Target: Nuclear transport factor 2 family protein, from the Bacteroidota/Chlorobiota group (the sequence may be one domain of it).

Target sequence: MNKLLIAFCLFIVVLYSCDNNTTYKSNSSEIKAVEDFIVDYYAVMSSRNWTDYSDFFAEKATLTTIWFDTSDTNPQIFTNTISEFVGQTANGPDSQPIFEEKPLTIDVEIKNNLASVWVKYEAKFGSENELIEWKGYDLFSLLKFNDKLYITSITYVSDE

Starting binder, 86 residues: SMSKDSARRLLRKVKTRLPALKKALEASDDDDSADKMEIVEKLLRRADSLLERLDDEDDGDDEVSDSEVSRFLVQAIQLFFFLRVN

Computed backbone of the complex, before any changes:
């Protein structure tokens, strides 16, 4: 009688270990969802659909980068809201026939409703005869609420 | 890598676009327009310096590398993307 009870309790512990694997699978599913969100972000940006682009972001989200002048050791930090960026696309990404940004690597960390995502990106801008290509890094901050992901900030640099 | 002729054409293209941006900033009521104008003027001077150095490469000591031009062009693209005018 007591040996059967012990065997049953050990069997229950094994089932809880399987639940841990299920929990791990849910965490892998959450990482995949963030990765898919990031892939979609770059696809929408490259399509230059600025209405759908804006929908990735929380209200008052920011884009921040640093600008260096080689003759001046005082770098400049530029921060725009999404509305500010989208309001000027005619002078920026819409000003040339080719504009594309692609994620090369995506590295996700999730802590509760917060995600951080390091992306190495590749960018192309210009025309077929005068194409400029570069790489860089985007650091995304994401919040999840109401079962939806929102970008709260992107801080980025160009590489090289 | 970028050819010398491509570098010159792209630098001239940047130079052509910067005066329109400067004119829009001059018309702006934004509090930071003067700071933004200084940035645009620095880009114009930098583009001129690079163009002069590309034309004067026969002495060898002051050669412009492909990476230097590429960095400048990316910096200029970032400003066209992010430097807000009215």
């Amino acid at each position: 009688m007591n040996k059967l009870l012990i065997a049953f309790c050990l069997f229950i512990v094994v089932l809880y270990s399987c639940d841990n694997n299920t929990t791990y699978k849910s965490n892998s599913s959450e990482i995949k969802a963030v990765e898919d969100f990031i892939v979609d972000y770059y696809a929408v940006m490259s399509s230059r659909n600025w209405t759908d682009y804006s929908d990735f972001f929380a209200e008052k989200a920011t884009l921040t980068t640093i600008w260096f002048d080689t003759s001046d050791t005082n770098p400049q930090i530029f921060t725009n809201t999404i509305s500010e960026f989208v309001g000027q696309t005619a002078n920026g990404p819409d000003s040339q026939p080719i504009f594309e940004e692609k994620p090369l690597t995506i590295d996700v960390e999730i802590k509760n409703n917060l995600a951080s995502v390091w992306v190495k990106y590749e960018a192309k801008f210009g025309s077929e005869n005068e194409l400029i290509e570069w790489k860089g890094y985007d650091l995304f901050s994401l919040l999840k609420f109401n079962d939806k992901l929102y970008i709260t900030s992107i801080t980025y640099v160009s590489d090289e | 890598s970028m050819s010398k002729d491509s570098a010159r054409r792209l630098l001239r293209k940047v130079k052509t676009r910067l005066p329109a941006l400067k004119k829009a900033l001059e018309a702006s009521d934004d509090d930071d327009s003067a700071d933004k104008m200084e940035i645009v003027e620095k880009l114009l001077r930098r583009a001129d310096s690079l163009l002069e150095r590309l034309d004067d490469e026969d002495d060898g000591d002051d050669e412009v590398s492909d990476s230097e031009v590429s960095r400048f062009l990316v910096q200029a693209i970032q400003l066209f993307f992010f430097l807000r005018v009215n």

The binding labels on this page come from scoring the interfaces of predicted structures; structures and outcomes alike are computed, not measured.

The first step combines R9Y + I77L. In the starting design, which serves as the first template, Arg9 on helix 1 packs on the target's Glu130 and forms a salt bridge with it. Ile77 on helix 3 packs on the target's Phe125, Ile132 and Trp134. The double mutant is expected to be a much weaker binder, so the template is unchanged. The model no longer places the binder reliably, leaving no new contacts to read. Tyrosine cannot replace arginine's charge opposite Glu130, which may contribute, but the two mutations are not separated.

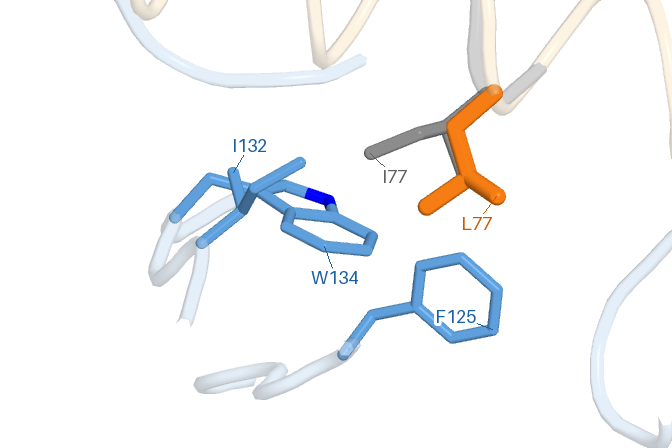
Close-up of I77L, with the old side chain in gray, the new one in orange and the target's Phe125, Ile132 and Trp134 in blue. Only one of the repeated predictions is pictured each time, with dashes for its possible hydrogen bonds; the text counts only contacts that most of the models share.

Next comes F81Y alone. Phe81, on helix 3, packs on the target's Gly92, Pro93, Phe99 and Phe125. Predicted affinity decreases, and the template stays. Tyr81 keeps all four contacts and adds Trp134, while the binder's Arg71 gains a salt bridge with the target's Glu160. Elsewhere, the binder's Phe82 loses Leu63 and its Leu83 loses Phe78. Tyrosine's extra hydroxyl is probably a poor fit for a mostly nonpolar pocket.

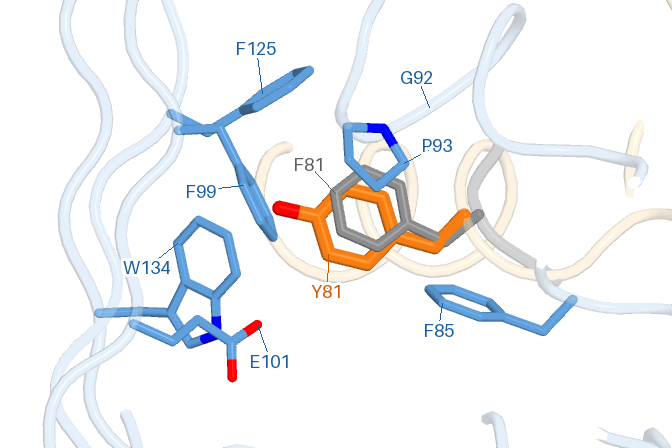
Close-up of F81Y, with the target's Gly92, Pro93, Phe99, Phe125 and Trp134 among the residues drawn.

The following step pairs K13L + L79M. Lys13 on helix 1 makes an H-bond to the target's Gln96 and a salt bridge with Glu130; Leu79 on helix 3 packs on Trp67 and Phe78. The calculation disfavors the pair, and the template is kept. Leu13 only grazes Gln96, and Met79 holds Trp67 but not Phe78. Losing a positive charge opposite Glu130 is a likely cost, though the share due to Met79 is unknown.

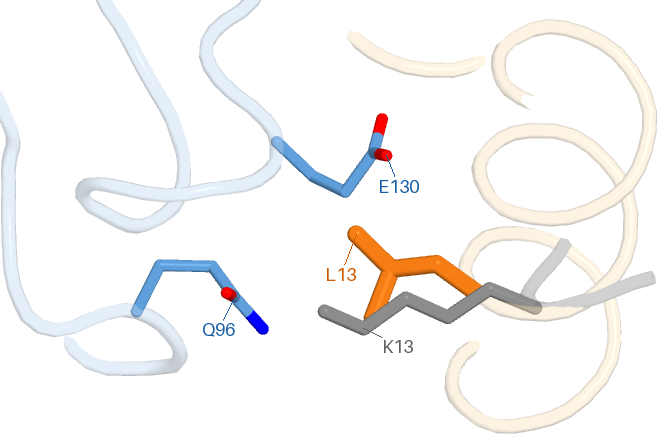
Close-up of K13L, with the target's Gln96 and Glu130.

R17K + L79K is then tried on the same template. Arg17 on helix 1 makes H-bonds to the target's Ser95 and to the backbone of Asn91, while Leu79 packs on Trp67 and Phe78. This version is predicted to bind far worse and is dropped. Its position on the target is too uncertain to list contacts. A charged lysine in place of a leucine that faces two aromatic residues is a plausible cause, but R17K changes at the same time.

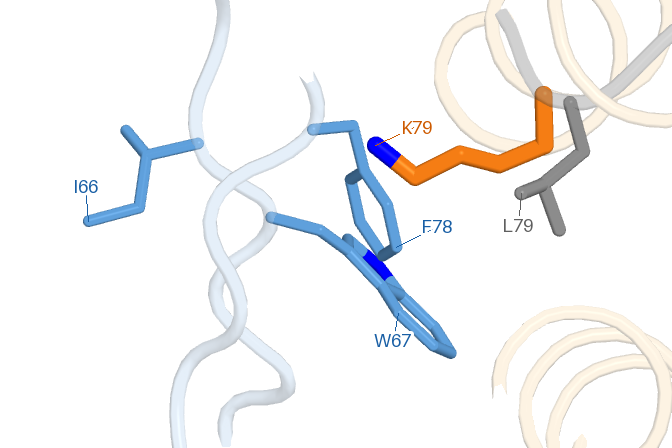
Close-up of L79K, with the target's Ile66, Trp67 and Phe78.

L79D + L83F returns to position 79 and adds the loop after helix 3. Leu83 packs on the target's Phe78, and its backbone H-bonds to Gln88; Leu79 has the contacts already described. Predicted affinity falls sharply, so the template does not move. Again the model gives no dependable placement. Aspartate brings charge to a nonpolar contact, which probably hurts, although the effect of Phe83 cannot be told apart.

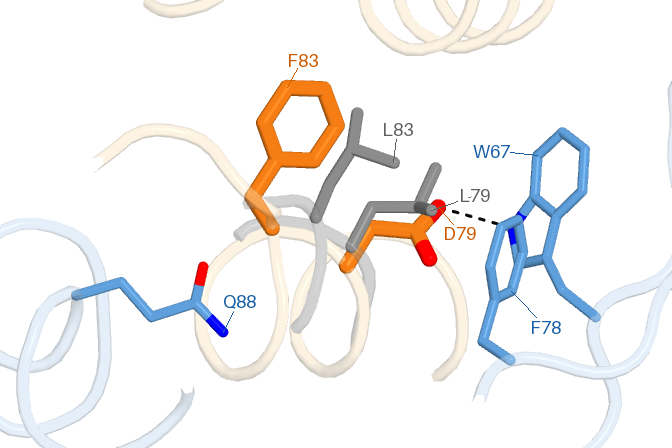
Close-up of L79D and L83F, with the target's Trp67, Phe78 and Gln88.

Q78L + L83P follows. Gln78 on helix 3 lightly touches the target's Trp67, Tyr156 and Ser158, and Leu83 has the Phe78 packing and the backbone H-bond to Gln88. The pair is expected to be a weaker binder, and the template is retained. No trustworthy interface is predicted for it. Proline restricts the backbone, which may not suit a residue whose backbone bonds to the target, but Q78L could also contribute.

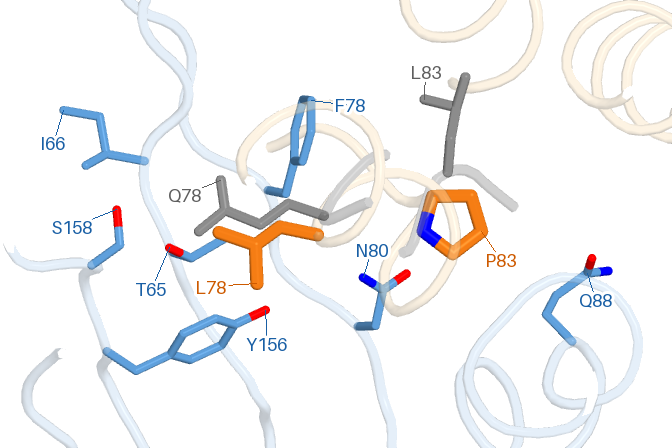
Close-up of Q78L and L83P, with the target's Phe78, Gln88, Tyr156 and Ser158 among the residues drawn.

The next step is R71K + R84L. Arg71 on helix 3 makes slight contact with the target's Thr70 and Glu160; Arg84, in the closing loop, packs on Glu84 and Gln88. The double mutant is predicted to bind worse and is not carried forward. Lys71 stays near Glu160 only, Leu84 has weak contact with Gln88 and Asn91, and the binder's Phe82 loses Leu63. Leucine offers no charge near the acidic Glu84, one possible reason among several.

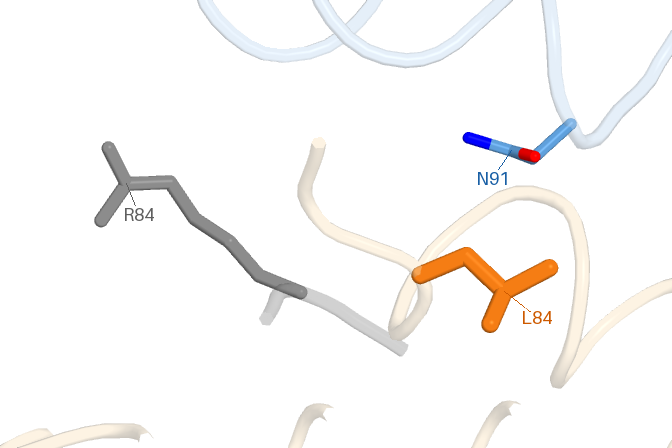
Close-up of R84L, the old binder laid onto the new pose, with the target's Asn91.

Q75R is made alone. Gln75, on helix 3, packs on the target's Trp67 and makes an H-bond to the backbone of Phe68. The calculation favors this mutation, and Q75R becomes part of the template. Arg75 packs on Trp67 and Phe68, forms a salt bridge with Asp72, and makes H-bonds to the backbones of Asp69 and Glu160; its own backbone H-bonds to Trp67. Nearby, the binder's Phe72 now packs on Thr70, Gln78 H-bonds to Ser158, and Phe82 exchanges Leu63 and Tyr156 for Thr65. A long, positive side chain probably suits this acidic edge of the target.

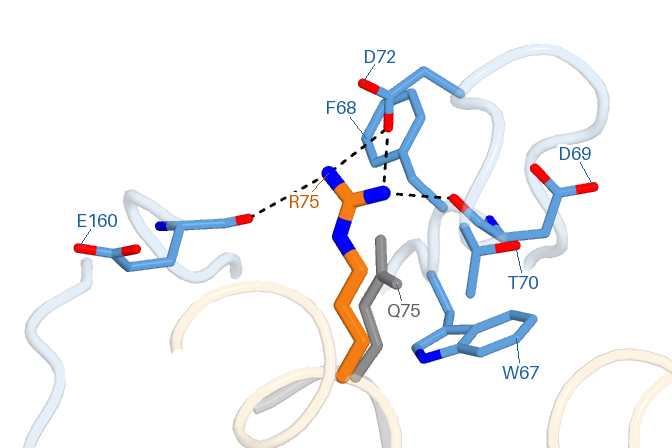
Close-up of Q75R, with the target's Trp67, Phe68, Asp69, Thr70, Asp72 and Glu160.

On the new template, S70H + F82V is tested. Ser70 on helix 3 has no steady contact. Phe82 packs on the target's Thr65, Trp67 and Phe78, and its backbone H-bonds to Asn80. Predicted affinity increases again, and both mutations enter the template. His70 makes an H-bond to the backbone of Glu133. Val82 keeps Phe78 and the backbone H-bond to Asn80, but Arg71 loses a salt bridge with Asp72 and Arg75 loses its packing on Trp67. The new polar contact from His70 may help, though the two mutations are not tested apart.

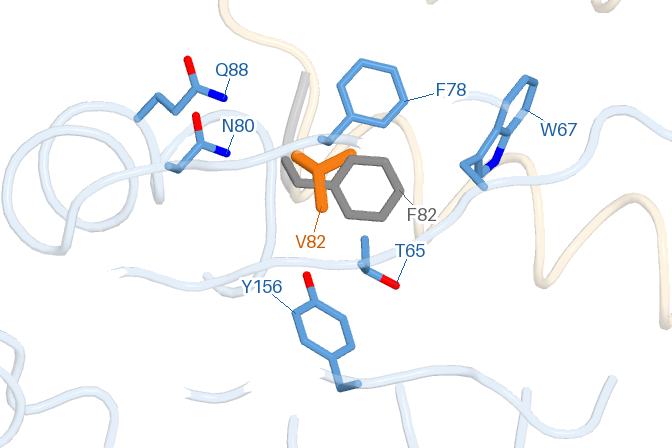
Close-up of F82V, with the target's Thr65, Trp67, Phe78, Asn80, Gln88 and Tyr156.

I77R + V82Q puts polar side chains at two helix 3 positions. Ile77 packs on the target's Phe125, Ile132 and Trp134; Val82 packs on Phe78 and keeps its backbone H-bond to Asn80. The result is a much weaker predicted binder, and the template stands. The computed complex is too unsure to supply contacts. Placing a charge among Phe125, Ile132 and Trp134 is likely costly, but Gln82 may share the blame.

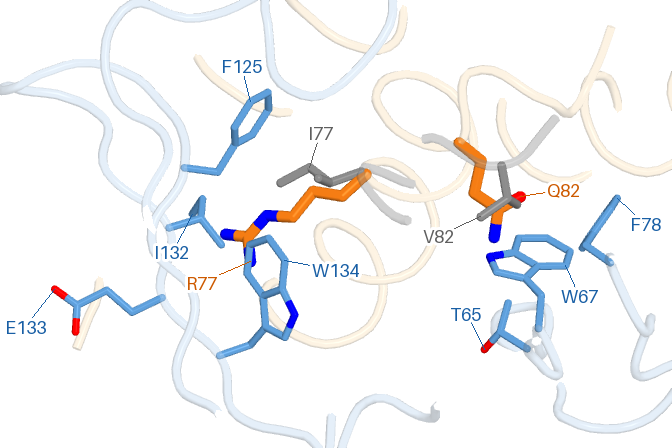
Close-up of I77R and V82Q, the variant laid onto the earlier design's pose, with the target's Phe78, Phe125, Ile132 and Trp134 among the residues drawn.

D35E changes helix 2 at a residue with no steady target contact. Predicted affinity is essentially unchanged, and the template stays as it is. Glu35 also makes no steady contact, while the binder's Arg84 gains packing on Gln88. The same charge at a site away from the target would be expected to matter little.

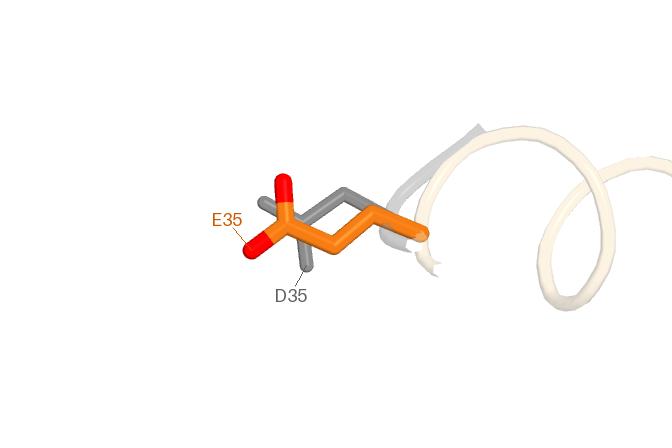
Close-up of D35E, where no target residue is close enough to be drawn.

L43M + F72M comes next. Leu43 on helix 2 packs on the target's Trp67, and Phe72 on helix 3 packs on Thr70. The calculation sees no real difference, so neither mutation is kept. Met43 still packs on Trp67, whereas Met72 only brushes Thr70. Arg75 gains an H-bond to the backbone of Glu160, and the backbone of Val85 gains one to Gln88. Methionine is also nonpolar, which may explain the tolerance.

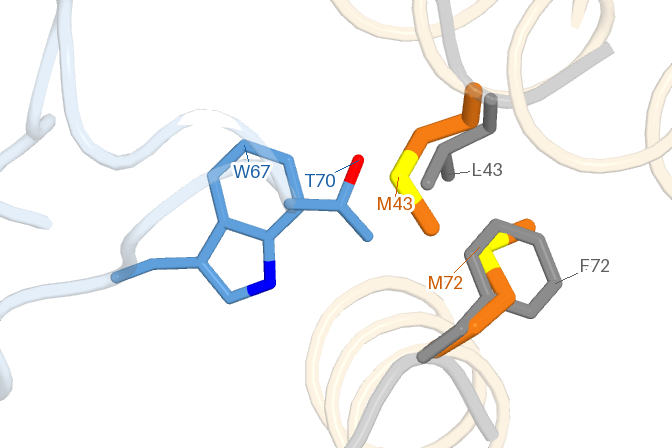
Close-up of L43M and F72M, with the target's Trp67 and Thr70.

V74K + F81M follows. Val74 on helix 3 packs on the target's Trp134 and Glu160; Phe81 packs on Gly92, Pro93, Phe99 and Phe125. The pair is expected to bind less well, and the template is unchanged. Lys74 keeps Trp134 and makes an H-bond to the backbone of Asp159, Met81 retains all four of its contacts, and His70 gains packing on Ile132. The contact list does not explain the drop. Losing the aromatic ring at 81 is one possibility.

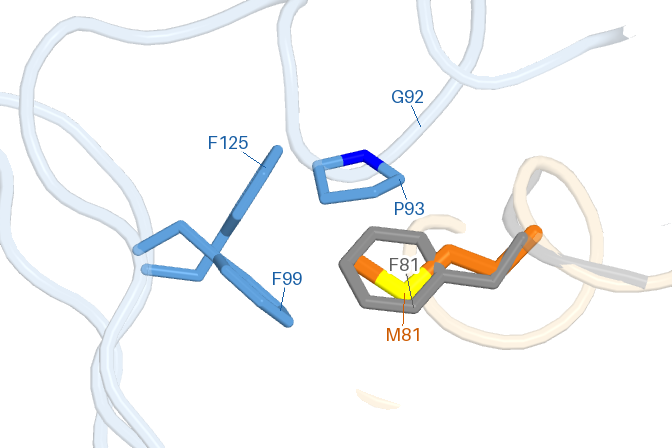
Close-up of F81M, with the target's Gly92, Pro93, Phe99 and Phe125.

S6Y + R17K alters helix 1. Ser6 lightly touches the target's Asn129, and Arg17 makes H-bonds to Ser95 and the backbone of Asn91. Predicted binding holds level, and the template is not replaced. Tyr6 packs on Asn129 and Glu130 and makes an H-bond to the backbone of Leu131. Lys17 has only slight contact with Gln96, while Val85 gains its backbone H-bond to Gln88. The gains at 6 may offset the losses at 17.

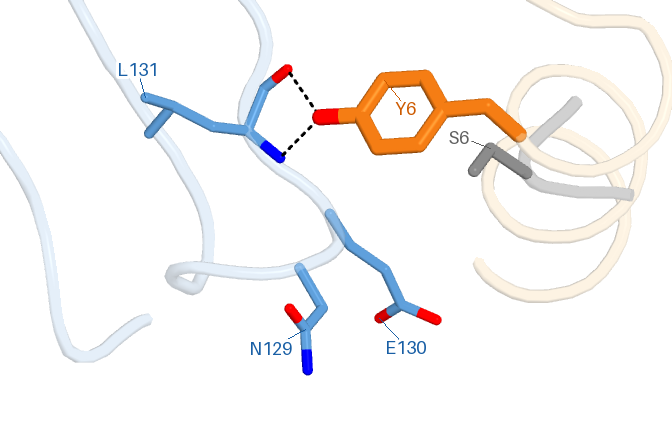
Close-up of S6Y, with the target's Asn129, Glu130 and Leu131.

L10I is a single mutation on helix 1, where Leu10 packs on the target's Glu130 and Ile132. It is predicted to bind about as well as the template, which remains in place. Ile10 packs on the same two residues, and the backbone of Val85 again bonds to Gln88. The similar size and nonpolar character of the two side chains fit this result.

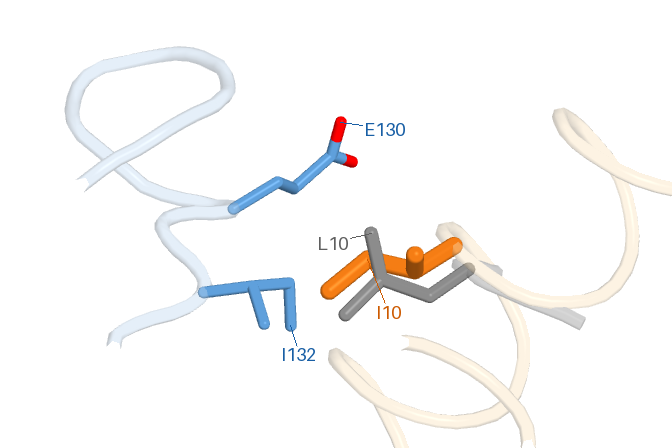
Close-up of L10I, with the target's Glu130 and Ile132.

I39V + R46Y changes two helix 2 residues. Ile39 packs on the target's Trp67 and Gln76, and Arg46 packs on Thr70. The outcome is a predicted tie, and the template carries on without them. Val39 keeps Trp67 but loses Gln76; Tyr46 still packs on Thr70. Arg84 gains packing on Gln88, and Val85 a backbone H-bond to it. The smaller but still nonpolar Val39 seems adequate against Trp67.

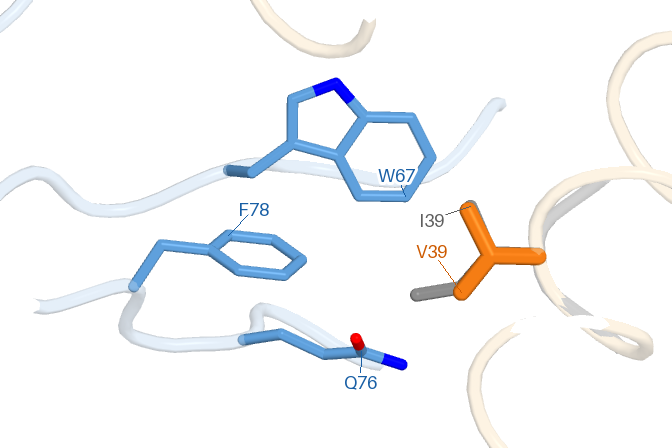
Close-up of I39V, with the target's Trp67, Gln76 and Phe78.

L21F + F80M is the next pair. Leu21 on helix 1 has no steady target contact, and Phe80 on helix 3 only skims Asn91 and Gly92. This version is expected to be a stronger binder and becomes the template. Phe21 now packs on Asn91, while Met80 keeps its slight contacts. Arg17 loses its H-bonds to Ser95 and the backbone of Asn91. The larger Phe21 may help by reaching Asn91, but the separate effect of Met80 is unknown.

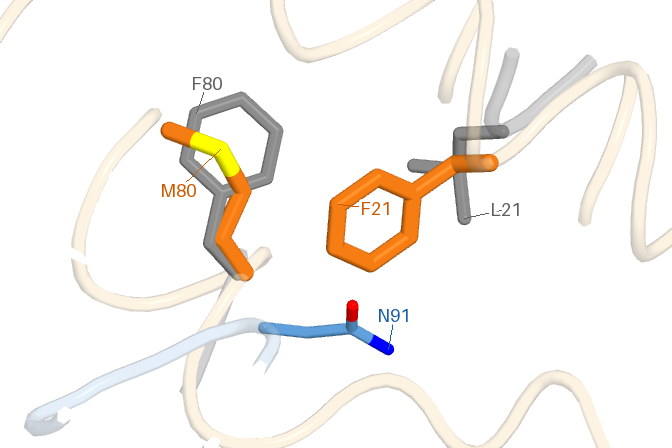
Close-up of L21F and F80M, with the target's Asn91.

That template is the best design overall. It carries L21F, S70H, Q75R, F80M and F82V, and is predicted to bind far better than the starting design.

Final sequence: SMSKDSARRLLRKVKTRLPAFKKALEASDDDDSADKMEIVEKLLRRADSLLERLDDEDDGDDEVSDSEVHRFLVRAIQLMFVLRVN

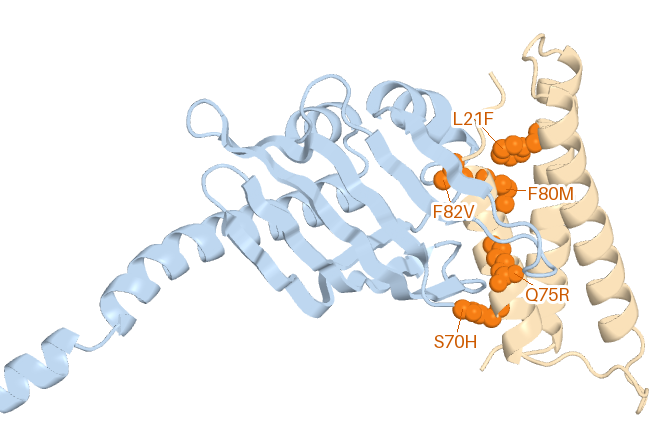
The whole final complex, with the target in pale blue, the binder in pale orange and the side chains that differ from the start as orange spheres.

For this target, the predictions favor a binder whose third helix carries a nonpolar core. Position 81 is best kept as phenylalanine against Gly92, Pro93, Phe99 and Phe125: tyrosine alone is disfavored, and methionine does poorly in company with V74K. Positions 77 and 79 appear to need nonpolar side chains, and charge is best avoided there, though every test of them included a second mutation. Even I77L and L79M belong to losing pairs, so the original isoleucine and leucine are the safer choices. Valine suits position 82 in the best design.

Around that core, charge should match the target. Arginine at 75, near Asp72 and Glu160, has the clearest support because it was tested alone. Arg9 and Lys13 face Glu130 and are worth keeping, although their replacements were never isolated. His70 and Phe21 are promising additions with the same caveat. Leu83 is best left alone, since both pairs that changed it lose. Positions 10, 39 and 43 face the target with nonpolar side chains and tolerate similar ones, while Arg17 seems dispensable once other contacts compensate.